Scientist: A phenylalanine sits in a loop of our target, beside a helix carrying several greasy side chains. The protein is PtsN, the PTS IIA-like nitrogen-regulatory protein from Sebaldella, and the binder is a nanobody, numbered sequentially along its chain.

Target sequence: MLNNFLDNRCIELKSNYDSYEDLITNVSRELLKYGYVKESFLENILGREKQYPTGFELGGKYNIAIPHTDMENVLKPVIYIVVLDRPVMFKSAEDGKSDISVDIVFVISLNEKDKHIVVLEELMKIFSKNDLIEKIKNSEDKDELIRLIYEEE

Starting nanobody: QVQLVETGGGLVQAGGSLRLSCAASGNISSLNTVGWYRQAPGKQRELVAAITRDGSTNYADSVQGRFTISRDNAKNAVYLQMNSLTPEDTAVYFCNAWKIDEDDPSYVGLYWGQGTQVTVSS

How does the nanobody meet that phenylalanine?

Colleague: It is target F56, and the nanobody's CDR3 surrounds it with W98, V108 and L110. The same loop reaches target H68 and the helix bearing L120 and M124. All structures here are computed, and each edit's effect is inferred from a prediction of the interface, not from measurement.

Scientist: What does S106Y do in CDR3?

Colleague: Predicted binding is greatly improved, making this the best design so far. Serine offers only a backbone hydrogen bond to target H68. Tyrosine keeps it, adds another to target R48, and lays its ring against H68, H116 and L120, probably filling space that serine leaves empty. Binder D104 also gains contact with target D70 and M71.

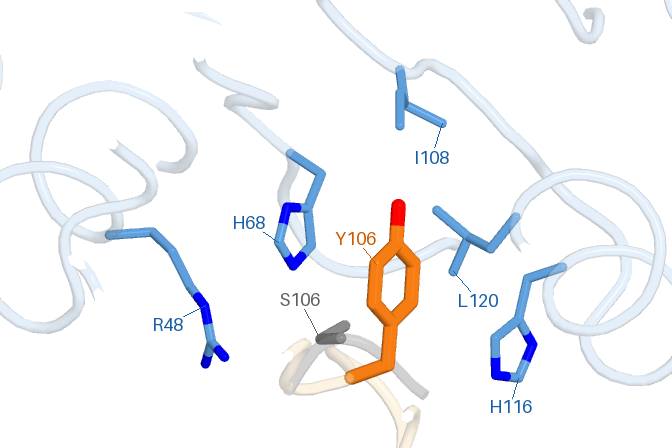
S106Y, with the old side chain in gray, the new one in orange, and target R48, H68, I108, H116 and L120 in blue. Each close-up shows one of several predicted models, with close polar atoms joined by dashes; the text follows the consensus of the predictions, so the two can differ.

Scientist: And Y106H at that position?

Colleague: It is computed to be unfavorable, so tyrosine stays. Histidine preserves the backbone bonds but loses the packing against target H68, H116 and L120, while binder E102 leaves target I117. A smaller, more polar ring seems to suit this partly greasy spot less well.

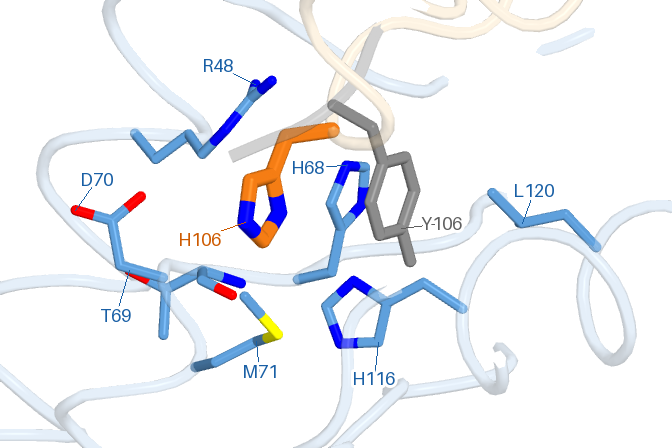
Y106H among target R48, H68, H116 and L120.

Scientist: How about N32F, in CDR1?

Colleague: That is predicted to be neutral and is not kept. Asparagine's hydrogen bond to target E121 gives way to ring contacts with I117, E121 and M124. The extra packing may just offset the lost bond.

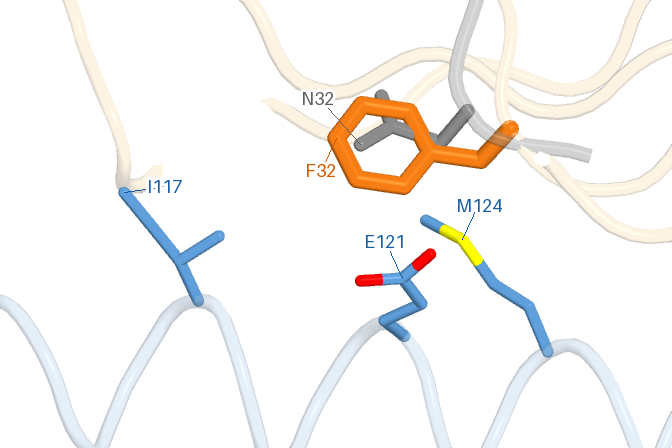
N32F beside target I117, E121 and M124.

Scientist: What about N32Y together with Y106I?

Colleague: Predicted binding is essentially unchanged, and neither edit is adopted. Binder Y32 rests against target E121 and M124 without asparagine's bond. I106 retains the backbone bond to target R48 and touches H116 and I117, giving up H68 and L120. Both edits could be tolerated, or their effects could cancel.

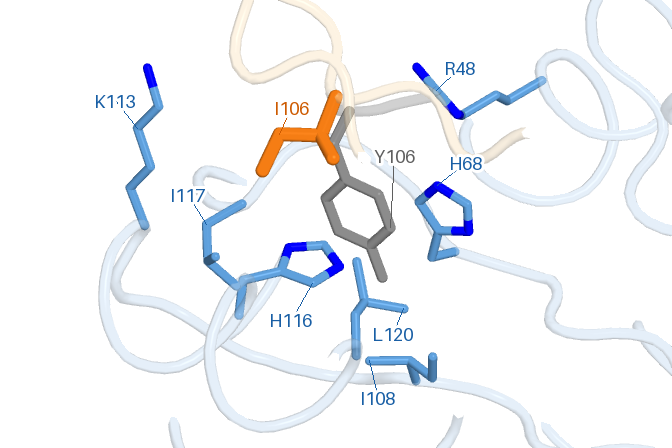
Y106I with target R48, H68, H116, I117 and L120.

Scientist: Does D103N in CDR3 change anything?

Colleague: The edit is predicted to be neutral, so aspartate remains. Either side chain only grazes target H116, which may explain why removing the charge matters so little.

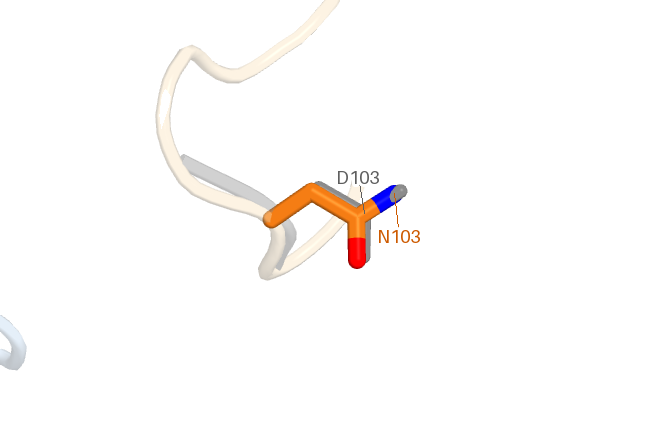
D103N, with no target residue close enough to be drawn.

Scientist: What happens with T33Y in CDR1?

Colleague: It is computed to be favorable and becomes the best design so far, alongside Y106. Threonine hardly reaches target M124, whereas tyrosine lies along M124, K125 and S128. Its broad ring probably suits the methionine and the hydrocarbon stem of the lysine. Binder N32 also settles against target E121.

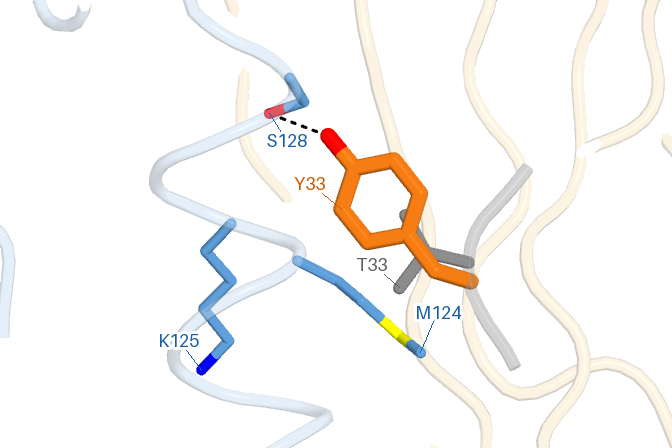
T33Y next to target M124, K125 and S128.

Scientist: And P105G, in CDR3?

Colleague: Predicted binding is about the same, and proline is retained. By now it lies against target R48, T69 and D70, having started near K113, H116 and I117. Glycine only brushes R48 and H68, and binder D104 loses target D70 and M71. Those contacts appear to be dispensable.

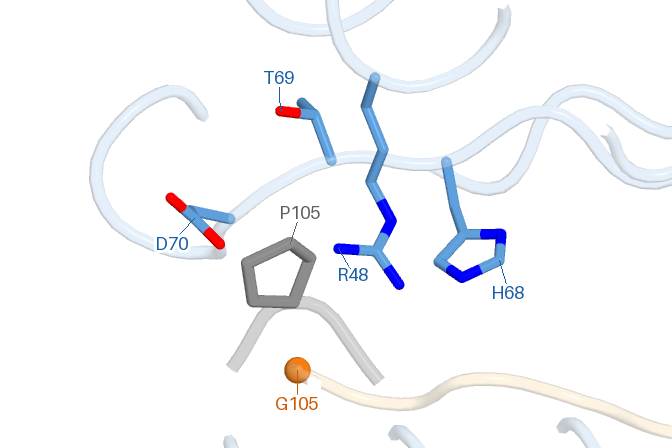
P105G near target R48, H68, T69 and D70.

Scientist: How does I100M fare, earlier in the loop?

Colleague: It is predicted to be deleterious, so isoleucine stays. I100 covers I117, L120 and M124 on the target helix, while methionine misses M124. Binder D104 also loses its contacts, though that costs little with P105G. The likelier explanation is that a compact, branched side chain fits this helix face better than a flexible one.

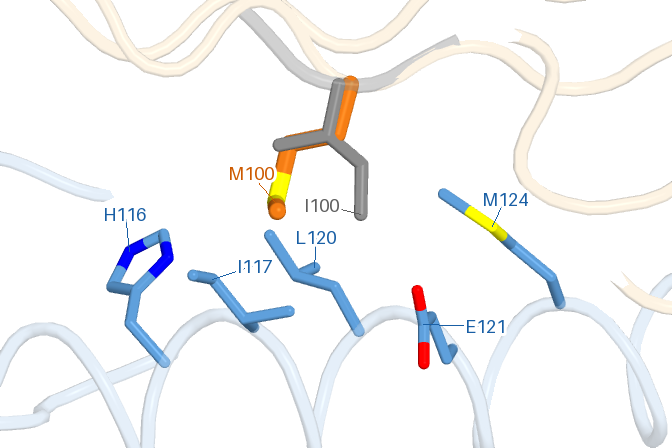
I100M against target H116, I117, L120, E121 and M124.

Scientist: What if R53Y in CDR2 comes with Y106L?

Colleague: Predicted binding is sharply reduced, and both are dropped. Binder Y53 hydrogen-bonds to target E121, which arginine scarcely touches. L106 keeps the backbone bonds and meets target R48, H68, T69, D70 and H116, but not L120. Meanwhile binder N32, E102 and D104 each lose some packing. The new contacts evidently do not compensate, but neither edit can be blamed alone.

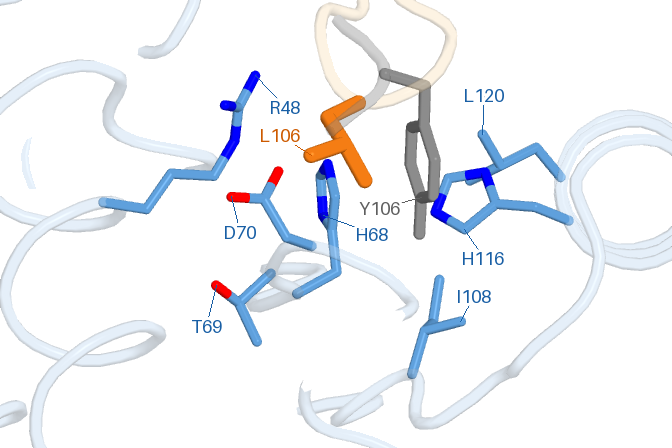
Y106L with target R48, H68, T69, D70, H116 and L120.

Scientist: And Y106V by itself?

Colleague: This one is predicted to be neutral, leaving tyrosine in place. Valine holds the backbone bonds to target R48 and H68, but its side chain rests only against H116. So a ring is not essential. Since serine and histidine do worse, nonpolar surface may matter more than size, although the contacts do not fully explain the tie.

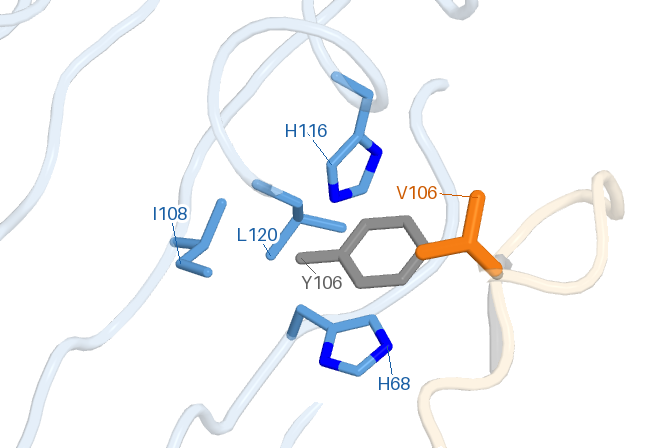
Y106V beside target H68, I108, H116 and L120.

Scientist: What does V108T do in CDR3?

Colleague: It is computed to be strongly unfavorable and is discarded. Valine touches target F56 and I66, and threonine only F56. Binder Y33 also loses target K125, and framework Y37 loses its hydrogen bond to the backbone of target S128. The two side chains have nearly the same shape, so the likely cost is placing a hydroxyl in a greasy pocket.

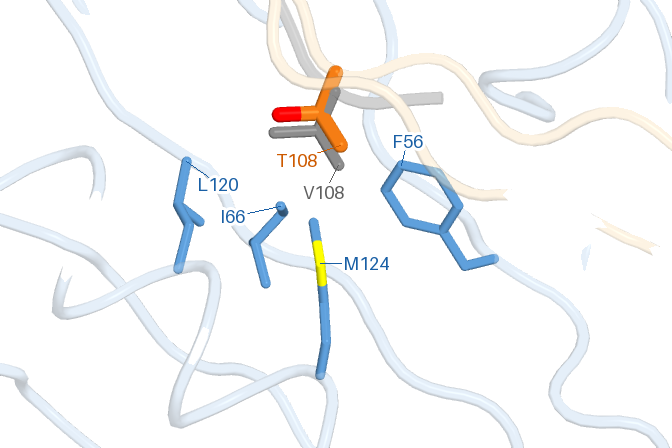
V108T among target F56, I66, L120 and M124.

Scientist: How about L110F, further along CDR3?

Colleague: Predicted binding is greatly reduced, so leucine remains. Both residues contact target F56. Binder D104 gains a salt bridge to target R48, but Y33, Y37 and R45 lose contacts with target K125, S128 and N130, respectively. The bulkier ring may shift how the whole nanobody sits.

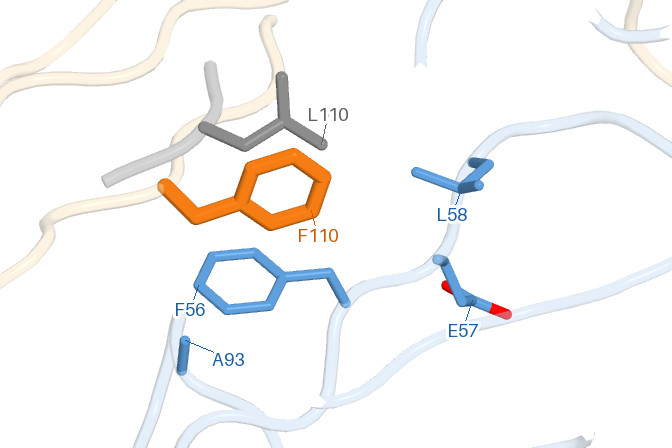
L110F near target F56, E57, L58 and A93.

Scientist: And W98F, near the beginning of CDR3?

Colleague: That is predicted to be strongly deleterious, and tryptophan stays. Its double ring spans target F56, L58, M124 and F127, joining the loop side of the site to the helix side. Phenylalanine retains only M124, apparently being too small to bridge them.

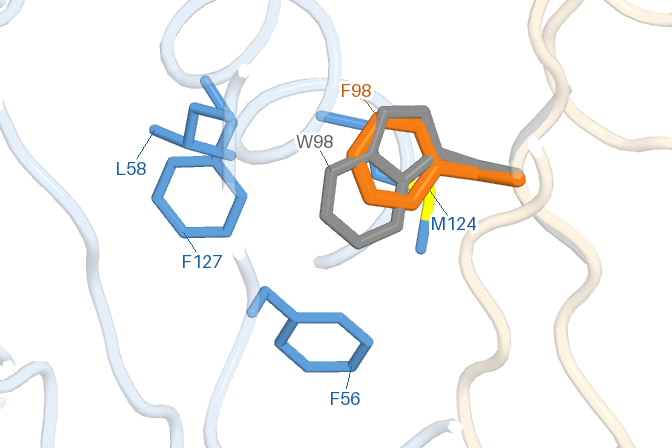
W98F with target F56, L58, M124 and F127.

Scientist: What comes of P105H?

Colleague: Predicted binding is effectively unchanged, so it is not carried forward. Proline's packing against target R48, T69 and D70 is replaced by a backbone bond to R48 and a hydrogen bond to D70. Binder D104 again loses its contacts. Together with glycine, this suggests a permissive position.

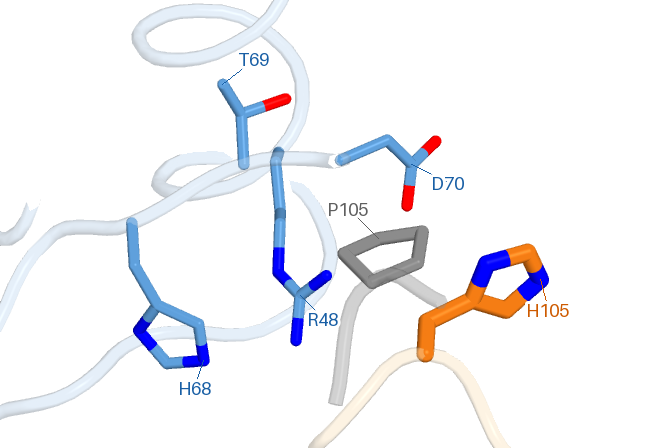
P105H beside target R48, H68, T69 and D70.

Scientist: What about pairing D104E with L110Y?

Colleague: The pair is computed to be highly unfavorable and is set aside. E104 makes no lasting contact where aspartate meets target D70 and M71. Y110 keeps target F56 and bonds to the backbone of E57, but binder W98 loses target L58, and Y33 and Y37 lose contacts as they do with L110F. That resemblance points toward the ring at 110, without clearing D104E.

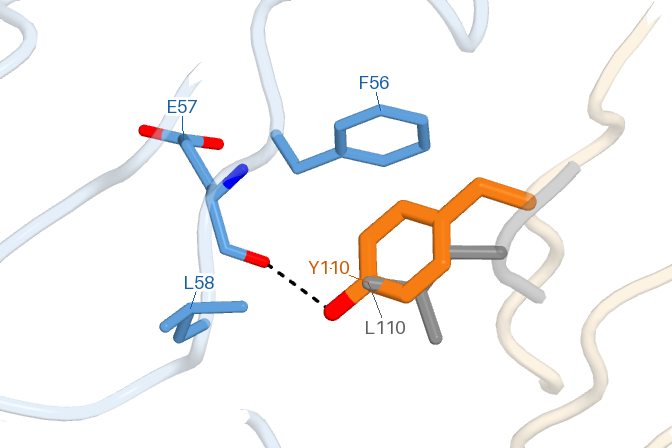
L110Y with target F56, E57 and L58.

Scientist: And Y107L with G109D, both in CDR3?

Colleague: Together they are predicted to be deleterious, so neither is kept. Tyrosine only skims target R48 in the best design so far, and leucine leans on target Y52 instead. Aspartate, like glycine, makes only glancing contact with target F56, and it also grazes A93. Binder R45 loses target G59 amid other shifts. A charge near F56 or the loss of glycine's flexibility could be costly, but the edits cannot be separated.

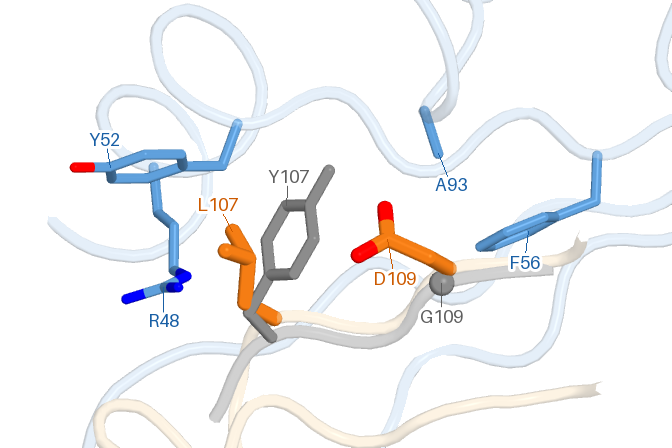
Y107L and G109D near target R48, Y52, F56 and A93.

Scientist: How do D101T and L110Q do together?

Colleague: They are predicted to be beneficial, and both enter the best design so far. D101 has no persistent contact, whereas T101 bonds through its backbone to target H116. Q110 keeps leucine's contact with target F56 and adds a hydrogen bond to the backbone of E57. Tyrosine makes that bond too, so glutamine's possible advantage is doing so without a bulky ring. Either edit could supply the gain.

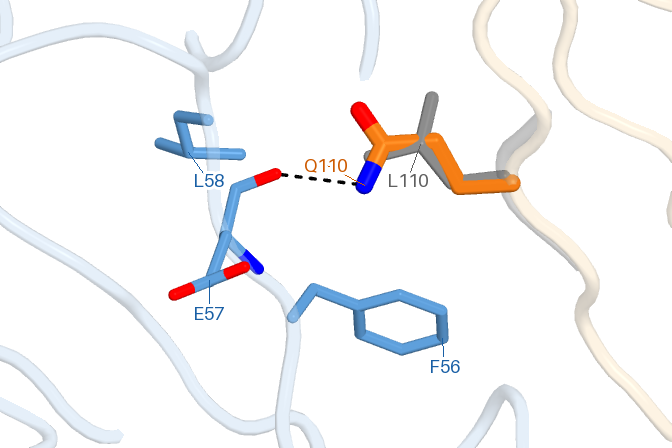
L110Q beside target F56, E57 and L58.

Scientist: What does Y106H do on this background?

Colleague: Predicted binding is reduced again, and tyrosine is retained. Histidine now touches and hydrogen-bonds to target H116, but loses L120 and H68, including the backbone bond to the latter. Binder T101 loses its own bond to H116, and D104 loses target D70 and its bond to M71. The new polar contact does not seem to replace tyrosine's packing.

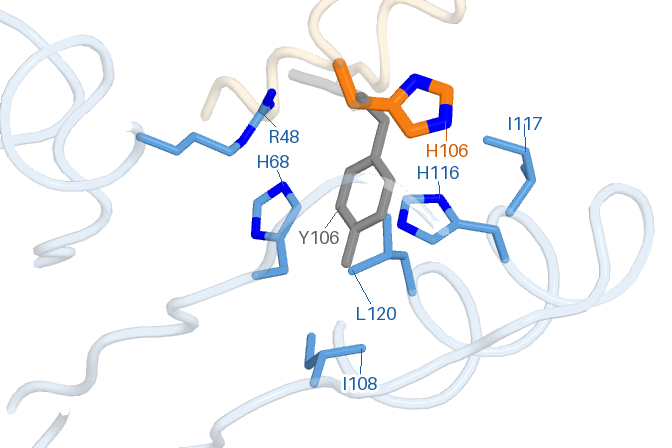
Y106H among target R48, H68, H116, I117 and L120.

Scientist: Which design is best overall?

Colleague: The one carrying T33Y, D101T, S106Y and L110Q. Its predicted binding is greatly improved over the start, and its modelled interface is confident.

Final nanobody: QVQLVETGGGLVQAGGSLRLSCAASGNISSLNYVGWYRQAPGKQRELVAAITRDGSTNYADSVQGRFTISRDNAKNAVYLQMNSLTPEDTAVYFCNAWKITEDDPYYVGQYWGQGTQVTVSS

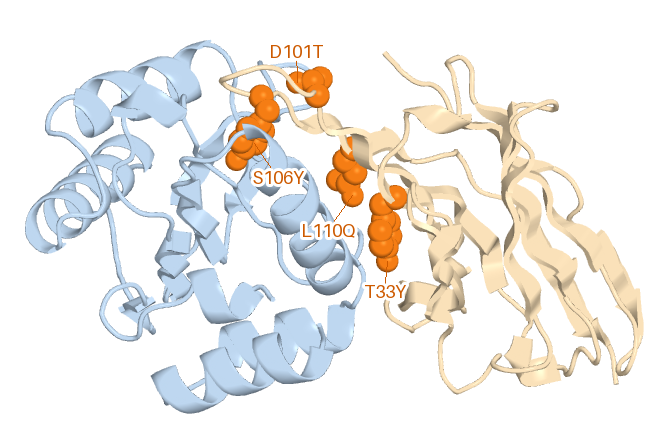
The final complex, with the target in pale blue, the binder in pale orange, and side chains that differ from the start as orange spheres.

Scientist: So what does this target want from a binder?

Colleague: The predictions favor a closely fitted hydrophobic core. That means tryptophan at binder position 98 to span target F56, L58, M124 and F127, isoleucine at 100 against the helix, and valine at 108 against F56 and I66. Around that core they favor tyrosine at 33, along target M124, K125 and S128, and tyrosine at 106, against H68, H116 and L120, where valine does about as well. Glutamine at 110, reaching the target's E57 backbone, is favored in combination with threonine at 101. Binder positions 32, 103 and 105 tolerate the replacements tried.

They argue against a smaller ring at 98, methionine at 100, serine or histidine at 106, a hydroxyl at 108 and an aromatic ring at 110. New hydrogen bonds appear worthwhile only when the surrounding packing survives.